A phenylalanine in a loop of the target, a DUF3601 domain-containing protein from an unclassified Mesorhizobium, was the most distinctive residue of the site: a strand, a helix and a loop of the starting 71-residue minibinder all converged on its ring. The structures and outcomes described here were computed, not measured.

Target sequence: MRIRNSGLKKVYDVYAIAVHTREDWVFKDRVIFYIAEEGQVGLSVEKLSEVEIIDNEIGQDFRFQFMRDGSGFMILSGHFTDTDHLARLMDLDHQTLIAFEAARAMHASRKKR

Starting binder: MENKKKVKVYYLDKDLFVVDHYRGYIKDESDVDYDKVKKIQKKTGLKAIVQVYDPKEKIGRPYYRKNVKPN

This is the structural model for those sequences.
């Protein structure tokens, strides 16, 4: 799955999608994309209202996982074993970050052809 | 050019999922609007993480990172 930021026209690969389903939700966006940015390590995020979805195909390695207490769900890349793994990456855990950046670089090599 | 830094503020729920974020540019970490962040935290009960990046750094890690405590 790939998205484009509306203002920057920059295209990002999506590694996770969070869908928040709480009835008492006060934020504009219920859908948060976890994306890899060129020139930054790990993941950043984009909000659905600020992006264009240019490739809506979900990779076969992605897995569905409910958020705790039914507050929503996640669609995670097969790189992550669970949502705690994703959280460690977002917290910039050193070993988690090194492994992610190695995997990211290997995927980039295969797409070069 | 002005040597501005990139700021990202992540708002996270108790399970550490991002529920909202802000991004922008500031002179340095002393310009972070902590009053706005803390107001949002008080209203929502969310965790907040501030990260500031130097666009001149080649490793792409924040040089400043803070878990913001609500008052």
């Amino acid at each position: 799955m790939r998205i484009r930021n509306s203002g920057l026209k920059k295209v990002y690969d999506v590694y996770a999608i969070a869908v928040h389903t709480r009835e008492d939700w006060v934020f504009k966006d219920r859908v948060i994309f976890y994306i890899a940015e060129e020139g930054q390590v790990g993941l950043s995020v984009e909000k659905l209202s600020e992006v264009e979805i240019i490739d809506n195909e979900i990779g076969q390695d992605f897995r569905f996982q409910f958020m705790r207490d039914g507050s929503g769900f996640m669609i995670l890349s097969g790189h992550f074993t669970d949502t705690d793994h994703l959280a460690r990456l977002m917290d910039l855990d050193h070993q988690t970050l090194i492994a992610f950046e190695a995997a990211r670089a290997m995927h980039a090599s295969r797409k070069k052809r | 050019m002005e040597n501005k830094k990139k700021v990202k503020v992540y708002y996270l729920d108790k399970d550490l999922f991002v529920v909202d974020h802000y991004r922008g540019y500031i002179k340095d970490e002393s310009d972070v609007d902590y009053d706005k962040v803390k107001k949002i935290q008080k209203k929502t009960g969310l965790k907040a993480i501030v990260q500031v990046y130097d666009p001149k750094e080649k490793i792409g890690r924040p040089y400043y990172r803070k878990n913001v405590k609500p008052n």

That phenylalanine, F27, lay near the target's W25. Elsewhere the target offered nonpolar side chains such as V45, M67 and L92, and charged ones such as E46, K47 and D91. Each step mutated the parent sequence, the best design up to that point.

## Step 1: F17→V and D20→I

With F17→V and D20→I, the binder was predicted to bind far less avidly, and no reliable complex emerged. In the parent, loop residue F17 had rested against the target's M67, M74 and T83, while D20, on the second strand, had met F27 and paired with K47. Isoleucine cannot form that salt bridge, a plausible cost, although the mutations were not separated.

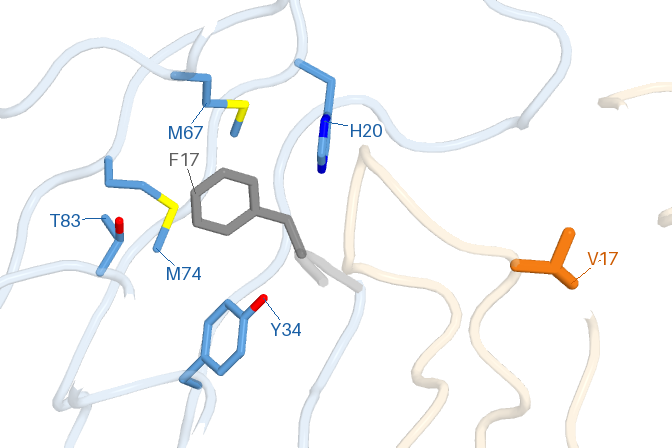
F17→V, overlaid on the parent pose near the target's M67, M74 and T83, with the old side chain gray, the new one orange and target residues blue. In every panel, a dashed line is a polar contact in that particular model; the text counts only contacts that most of the models share.

## Step 2: V19→P and R61→K

Through V19→P and R61→K, predicted affinity fell steeply, leaving no trustworthy pose. V19, on the second strand, had lain against the target's W25 and F27, whereas loop residue R61 only grazed V41, L92 and L97. Lysine kept the charge, so proline, which restricts the backbone and removes its amide hydrogen, was the likelier cause.

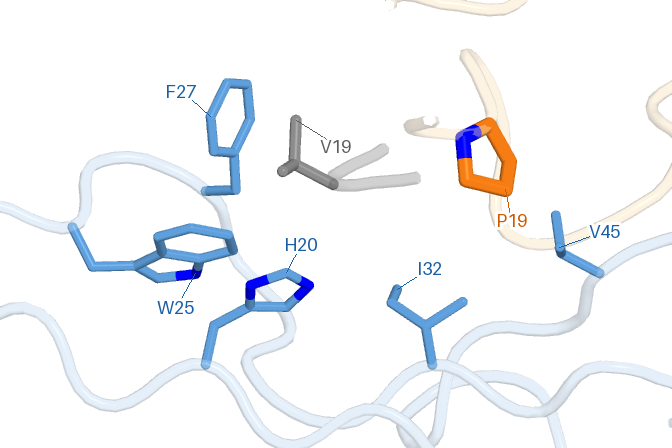
V19→P, overlaid on the parent pose near the target's W25 and F27.

## Step 3: F17→L and G60→H

Following F17→L and G60→H, the modelled complex was about equally stable, and the parent was retained. Leucine still reached the target's M67 and M74, though not T83, suggesting that an aromatic ring was dispensable. At loop position 60, a backbone hydrogen bond to the target's V41 gave way to histidine packing against G39 and Q40, perhaps an even exchange.

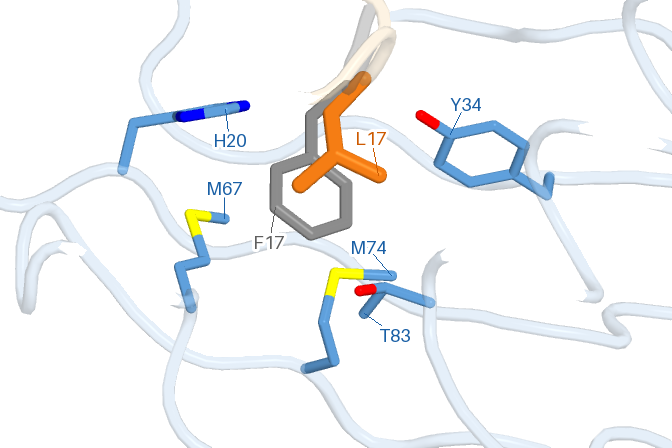
F17→L beside the target's M67, M74 and T83.

## Step 4: L16→M and P62→V

With L16→M and P62→V, the binder was expected to bind less avidly. Both loop positions kept their partners: methionine touched the target's A87 and now also D91, and valine replaced proline against L92. However, the binder's G60 lost its backbone hydrogen bond to the target's V41, possibly because proline had been holding that loop in shape.

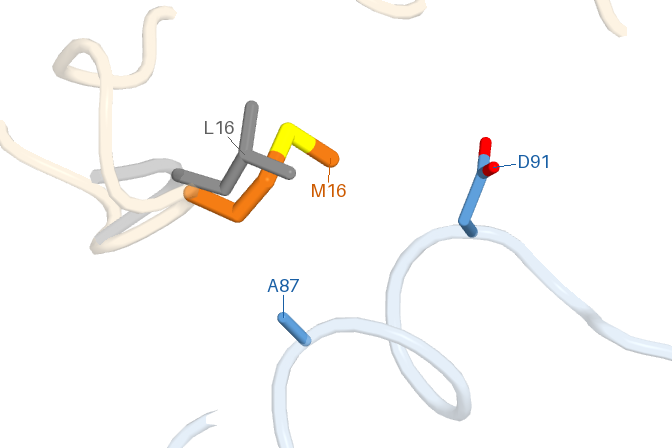
L16→M beside the target's A87 and D91.

## Step 5: K6→M and R61→Y

When K6→M and R61→Y were introduced, computed affinity held roughly steady, and neither was adopted. Position 6, on the first strand, remained at the fringe near the target's Q40. Tyrosine settled against the target's V41 and L97, which arginine had only brushed. A ring suited these nonpolar neighbours, but the pair brought no net gain.

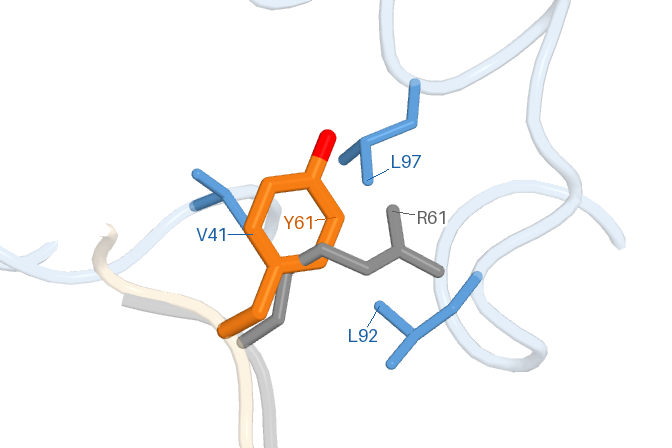
R61→Y beside the target's V41, L92 and L97.

## Step 6: Y10→T and R23→N

Following Y10→T and R23→N, the predicted complex was less stable. Y10, on the first strand, had hydrogen-bonded to the target's S44 and leaned on V45; R23, on the second, had formed a salt bridge with E46. Neither replacement kept a lasting contact, probably because both were too short and asparagine lacked the charge.

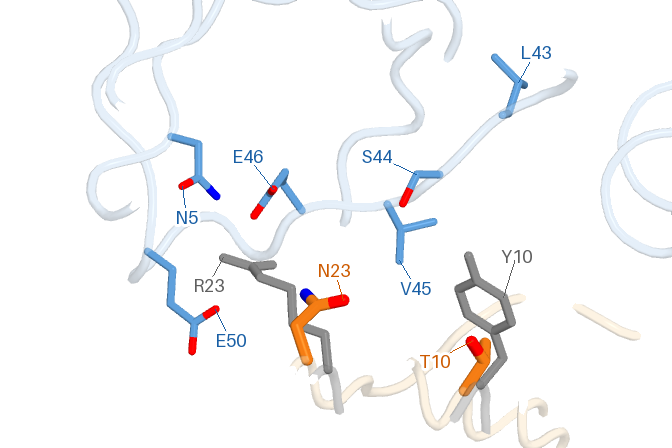
Y10→T and R23→N near the target's S44, V45 and E46.

## Step 7: K8→P and R61→M

With K8→P and R61→M, the binder was predicted to bind much less avidly and could not be placed with confidence. K8, on the first strand, had paired with the target's E37 and hydrogen-bonded to Q40 and S44. Proline could supply none of this and may have distorted the strand. Position 61, having already accepted tyrosine, was the weaker suspect.

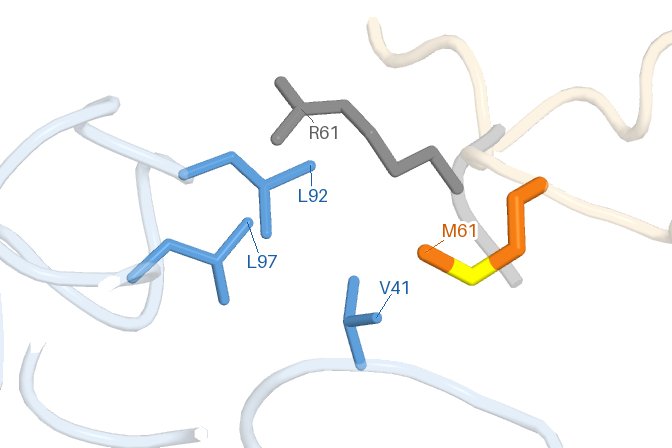
R61→M, overlaid on the parent pose near the target's V41, L92 and L97.

## Step 8: H21→E and I49→L

The binder was next modified through H21→E and I49→L, and its predicted affinity fell. On the second strand, histidine had rested on the target's V45 and K47; glutamate formed a salt bridge with K47 and touched F27. On the third, position 49 moved from the edge of the target's D91 onto V45. These were sensible pairings, but they belonged to a different pose that apparently fitted less well overall.

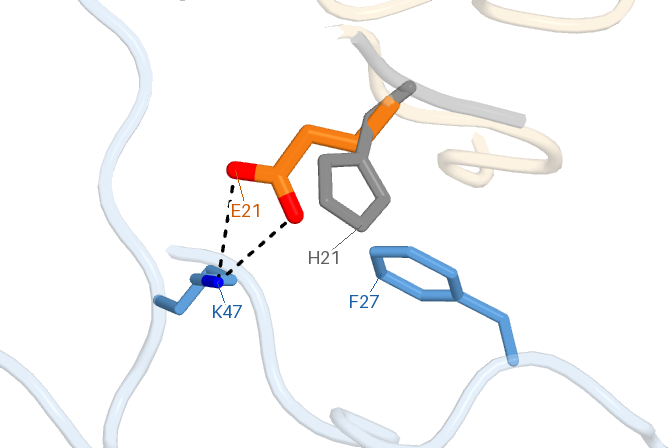
H21→E near the target's F27 and K47, with the parent overlaid on the new pose.

## Step 9: F17→V and R61→M

Following F17→V and R61→M, the modelled complex was more stable, and this variant became the parent sequence. Valine kept the target's M67, M74 and T83 and added H20, while methionine lay against V41 and L97, a natural setting for a flexible nonpolar chain. The binder's Y10 also reached the target's M90, its V18 reached I32, and its D15 bonded to the backbone of R68, although its R65 lost a salt bridge to D91.

The smaller residue at 17 may have let the loop seat more closely, but neither mutation could be credited alone. Their presence here pointed to D20→I and K8→P as the damaging changes in steps 1 and 7.

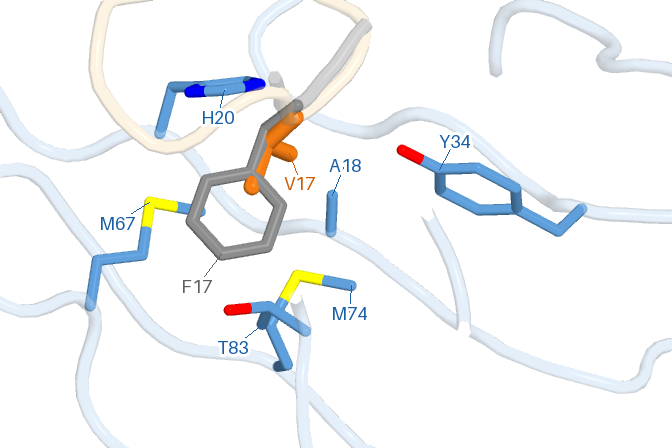
F17→V among the target's H20, M67, M74 and T83.

## Step 10: D13→P and Q51→N

With D13→P and Q51→N, the binder was expected to bind far less avidly, and no credible pose was found. D13 had only skirted the target's H20, M67 and S71, but proline could have reshaped its loop. Q51, on the third strand, had hydrogen-bonded to the backbone of the target's M90, which the shorter asparagine might not reach. Either could have been responsible.

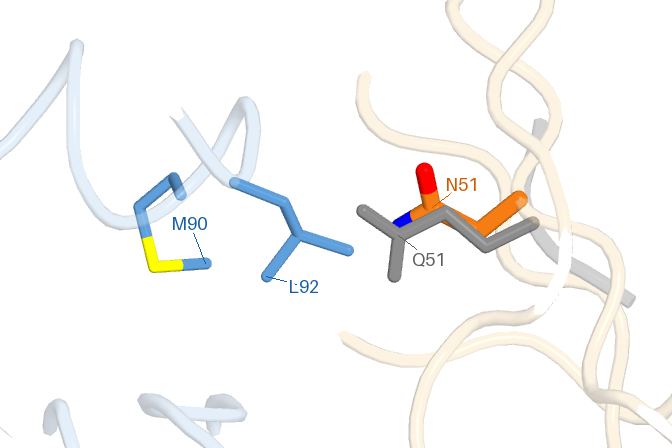
Q51→N, overlaid on the parent pose near the target's M90 and L92.

## Step 11: V18→T and Y53→L

Through V18→T and Y53→L, computed affinity dropped sharply, and the placement of the binder became uncertain. Loop residue V18 had made backbone hydrogen bonds to the target's H20 and Y34 while nestling among I32, Y34 and V45. Threonine has a similar shape but would bring a hydroxyl into these largely nonpolar surroundings. Leucine at 53, on the third strand, could not reproduce tyrosine's hydrogen bond to the target's Q40.

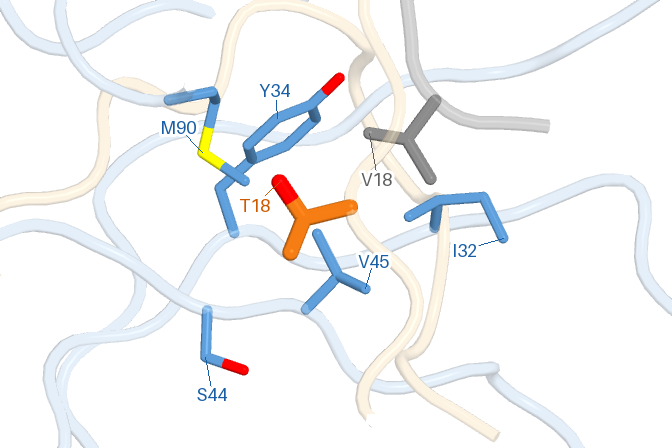
V18→T, overlaid on the parent pose near the target's I32, Y34 and V45.

## Step 12: K6→E and V19→H

Following K6→E and V19→H, the predicted complex was much less stable. The binder adopted another pose, in which neither position held on to the target. Histidine may have been too bulky for valine's place against the target's W25 and F27, and glutamate at 6 may have been repelled by the target's E37.

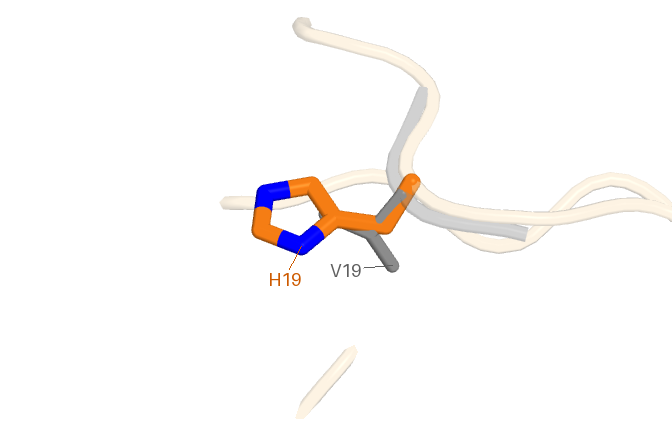
V19→H, with the parent overlaid on the new pose and no target residue close enough to draw.

## Step 13: H21→N and R23→E

With H21→N and R23→E, the binder was predicted to bind about as before, and the parent was kept. Position 21 left the target's V45 and K47, and reversing the charge at 23 removed the salt bridge to E46. The binder docked differently, so these losses did not explain the result, nor did it show that the contacts were expendable in the original pose.

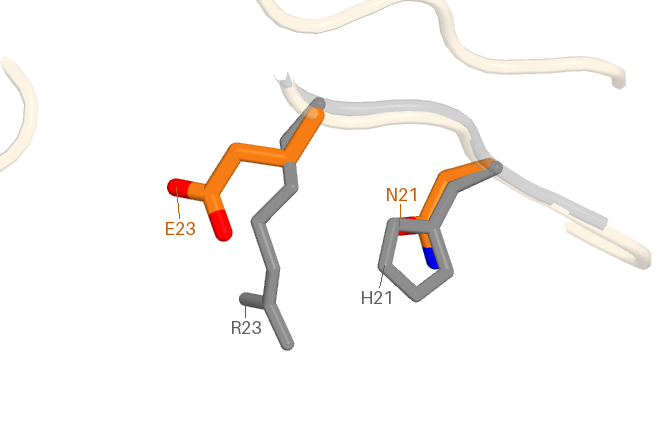
H21→N and R23→E, with the parent overlaid on the new pose and no target residue close enough to draw.

## Step 14: K8→H and V19→P

When K8→H and V19→P were combined, predicted affinity fell greatly. The pose shifted: position 8 let go of the target's E37, Q40 and S44, and position 19 of W25 and F27. The binder's Y10 also lost its hold on the target's S44 and M90. The echo of step 2 strengthened the suspicion that the strand could not accommodate proline at 19.

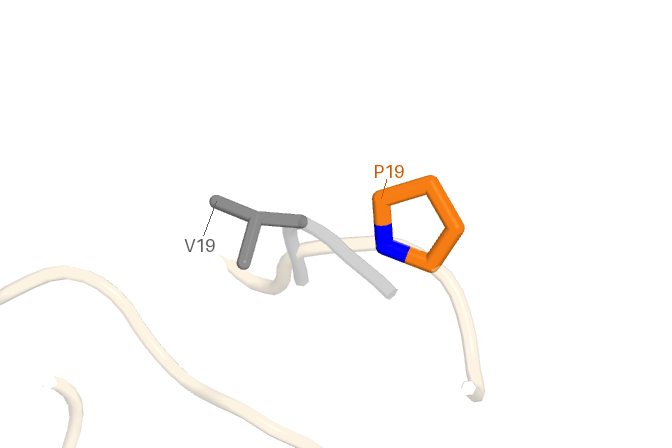
V19→P, with the parent overlaid on the new pose and no target residue close enough to draw.

## Step 15: K8→N and I59→K

Following K8→N and I59→K, the modelled complex was more stable, and both mutations were carried forward. Asparagine only brushed the target's Q40 and S44, and loop position 59 remained marginal to V41. The gains lay elsewhere: the binder's K6 engaged the target's Q40 and E37, its H21 traded packing on K47 for a backbone hydrogen bond, and its R65 regained the salt bridge to D91, though D15 lost its bond to the target's R68. The benefit therefore seemed indirect, and the charge at 8 unnecessary.

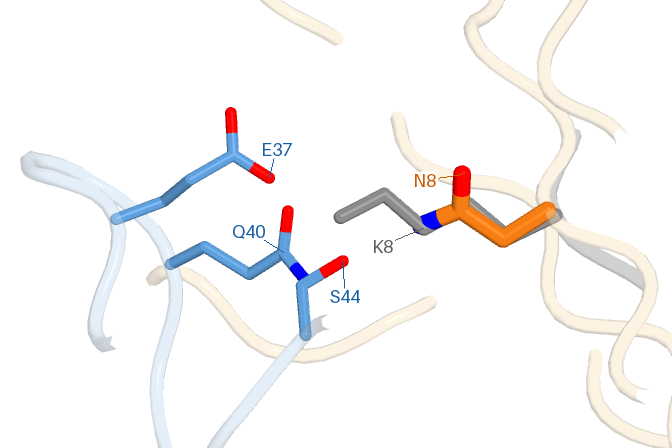
K8→N near the target's E37, Q40 and S44.

## Step 16: Y10→H and R65→K

With Y10→H and R65→K, the binder was expected to bind less avidly. Histidine scarcely reached the target's S44, V45 and M90, which tyrosine had engaged. Lysine, on the fourth strand, exchanged arginine's salt bridge with the target's D91 for a hydrogen bond to its backbone and contact with L92. As in step 6, shortening residue 10 accompanied a decline, though again alongside a lost salt bridge.

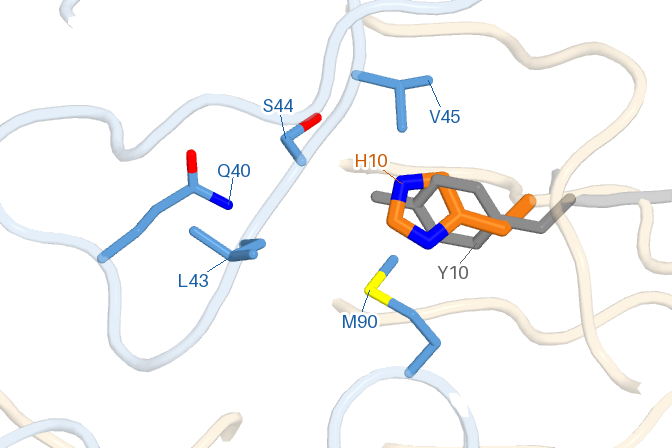
Y10→H near the target's S44, V45 and M90.

## Step 17: K6→L and V19→S

Through K6→L and V19→S, predicted affinity rose, and the variant replaced the parent. Serine stayed against the target's W25 and F27, suggesting that small size and an ordinary backbone mattered more there than hydrophobicity. Leucine gave up lysine's bonds to the target's E37 and Q40, but the binder's N8 now hydrogen-bonded to Q40, and its L16 reached D91. Meanwhile its V17 favored the target's M67 over M74, and its Y53 lost a hydrogen bond to Q40. These mixed changes did not clearly account for the gain.

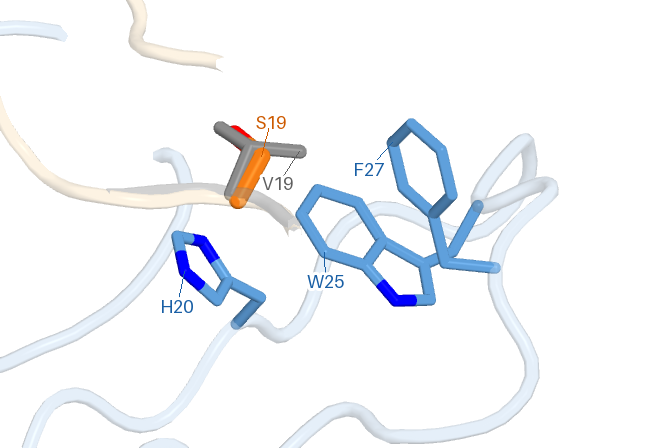
V19→S beside the target's H20, W25 and F27.

## What the predictions favored

The best design carried K6→L, K8→N, F17→V, V19→S, I59→K and R61→M. Its interface was modelled with confidence, and it was predicted to bind far better than the starting binder.

Final binder: MENKKLVNVYYLDKDLVVSDHYRGYIKDESDVDYDKVKKIQKKTGLKAIVQVYDPKEKKGMPYYRKNVKPN

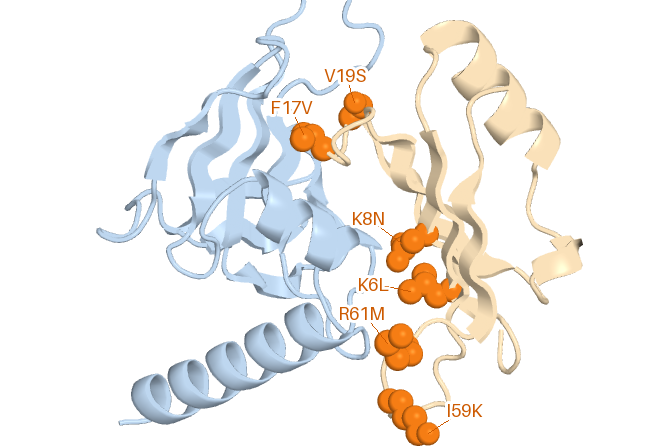
The final complex, with the target pale blue, the binder pale orange and side chains that differ from the start as orange spheres.

Because mutations came in pairs, preferences at single positions remained inferences. The predictions favored an interface centred on binder residues 17 to 20: a compact nonpolar side chain against the target's M67, valine among I32, Y34 and V45, a small residue against W25 and F27, and aspartate paired with K47. Around this core they favored tyrosine at 10 for the target's S44, V45 and M90, arginines at 23 and 65 for E46 and D91, and methionine at 61 for V41, with G60 and P62 preserving that loop's fit. Positions 6 and 8 did not need their positive charges.

The predictions disfavored proline at binder positions 8 and 19, bulk at 19, shorter residues at 10 and loss of the acid at 20. More tentatively, they argued against proline at 13, an acid at 6, a polar side chain at 18, and replacing the binder's Q51 or Y53.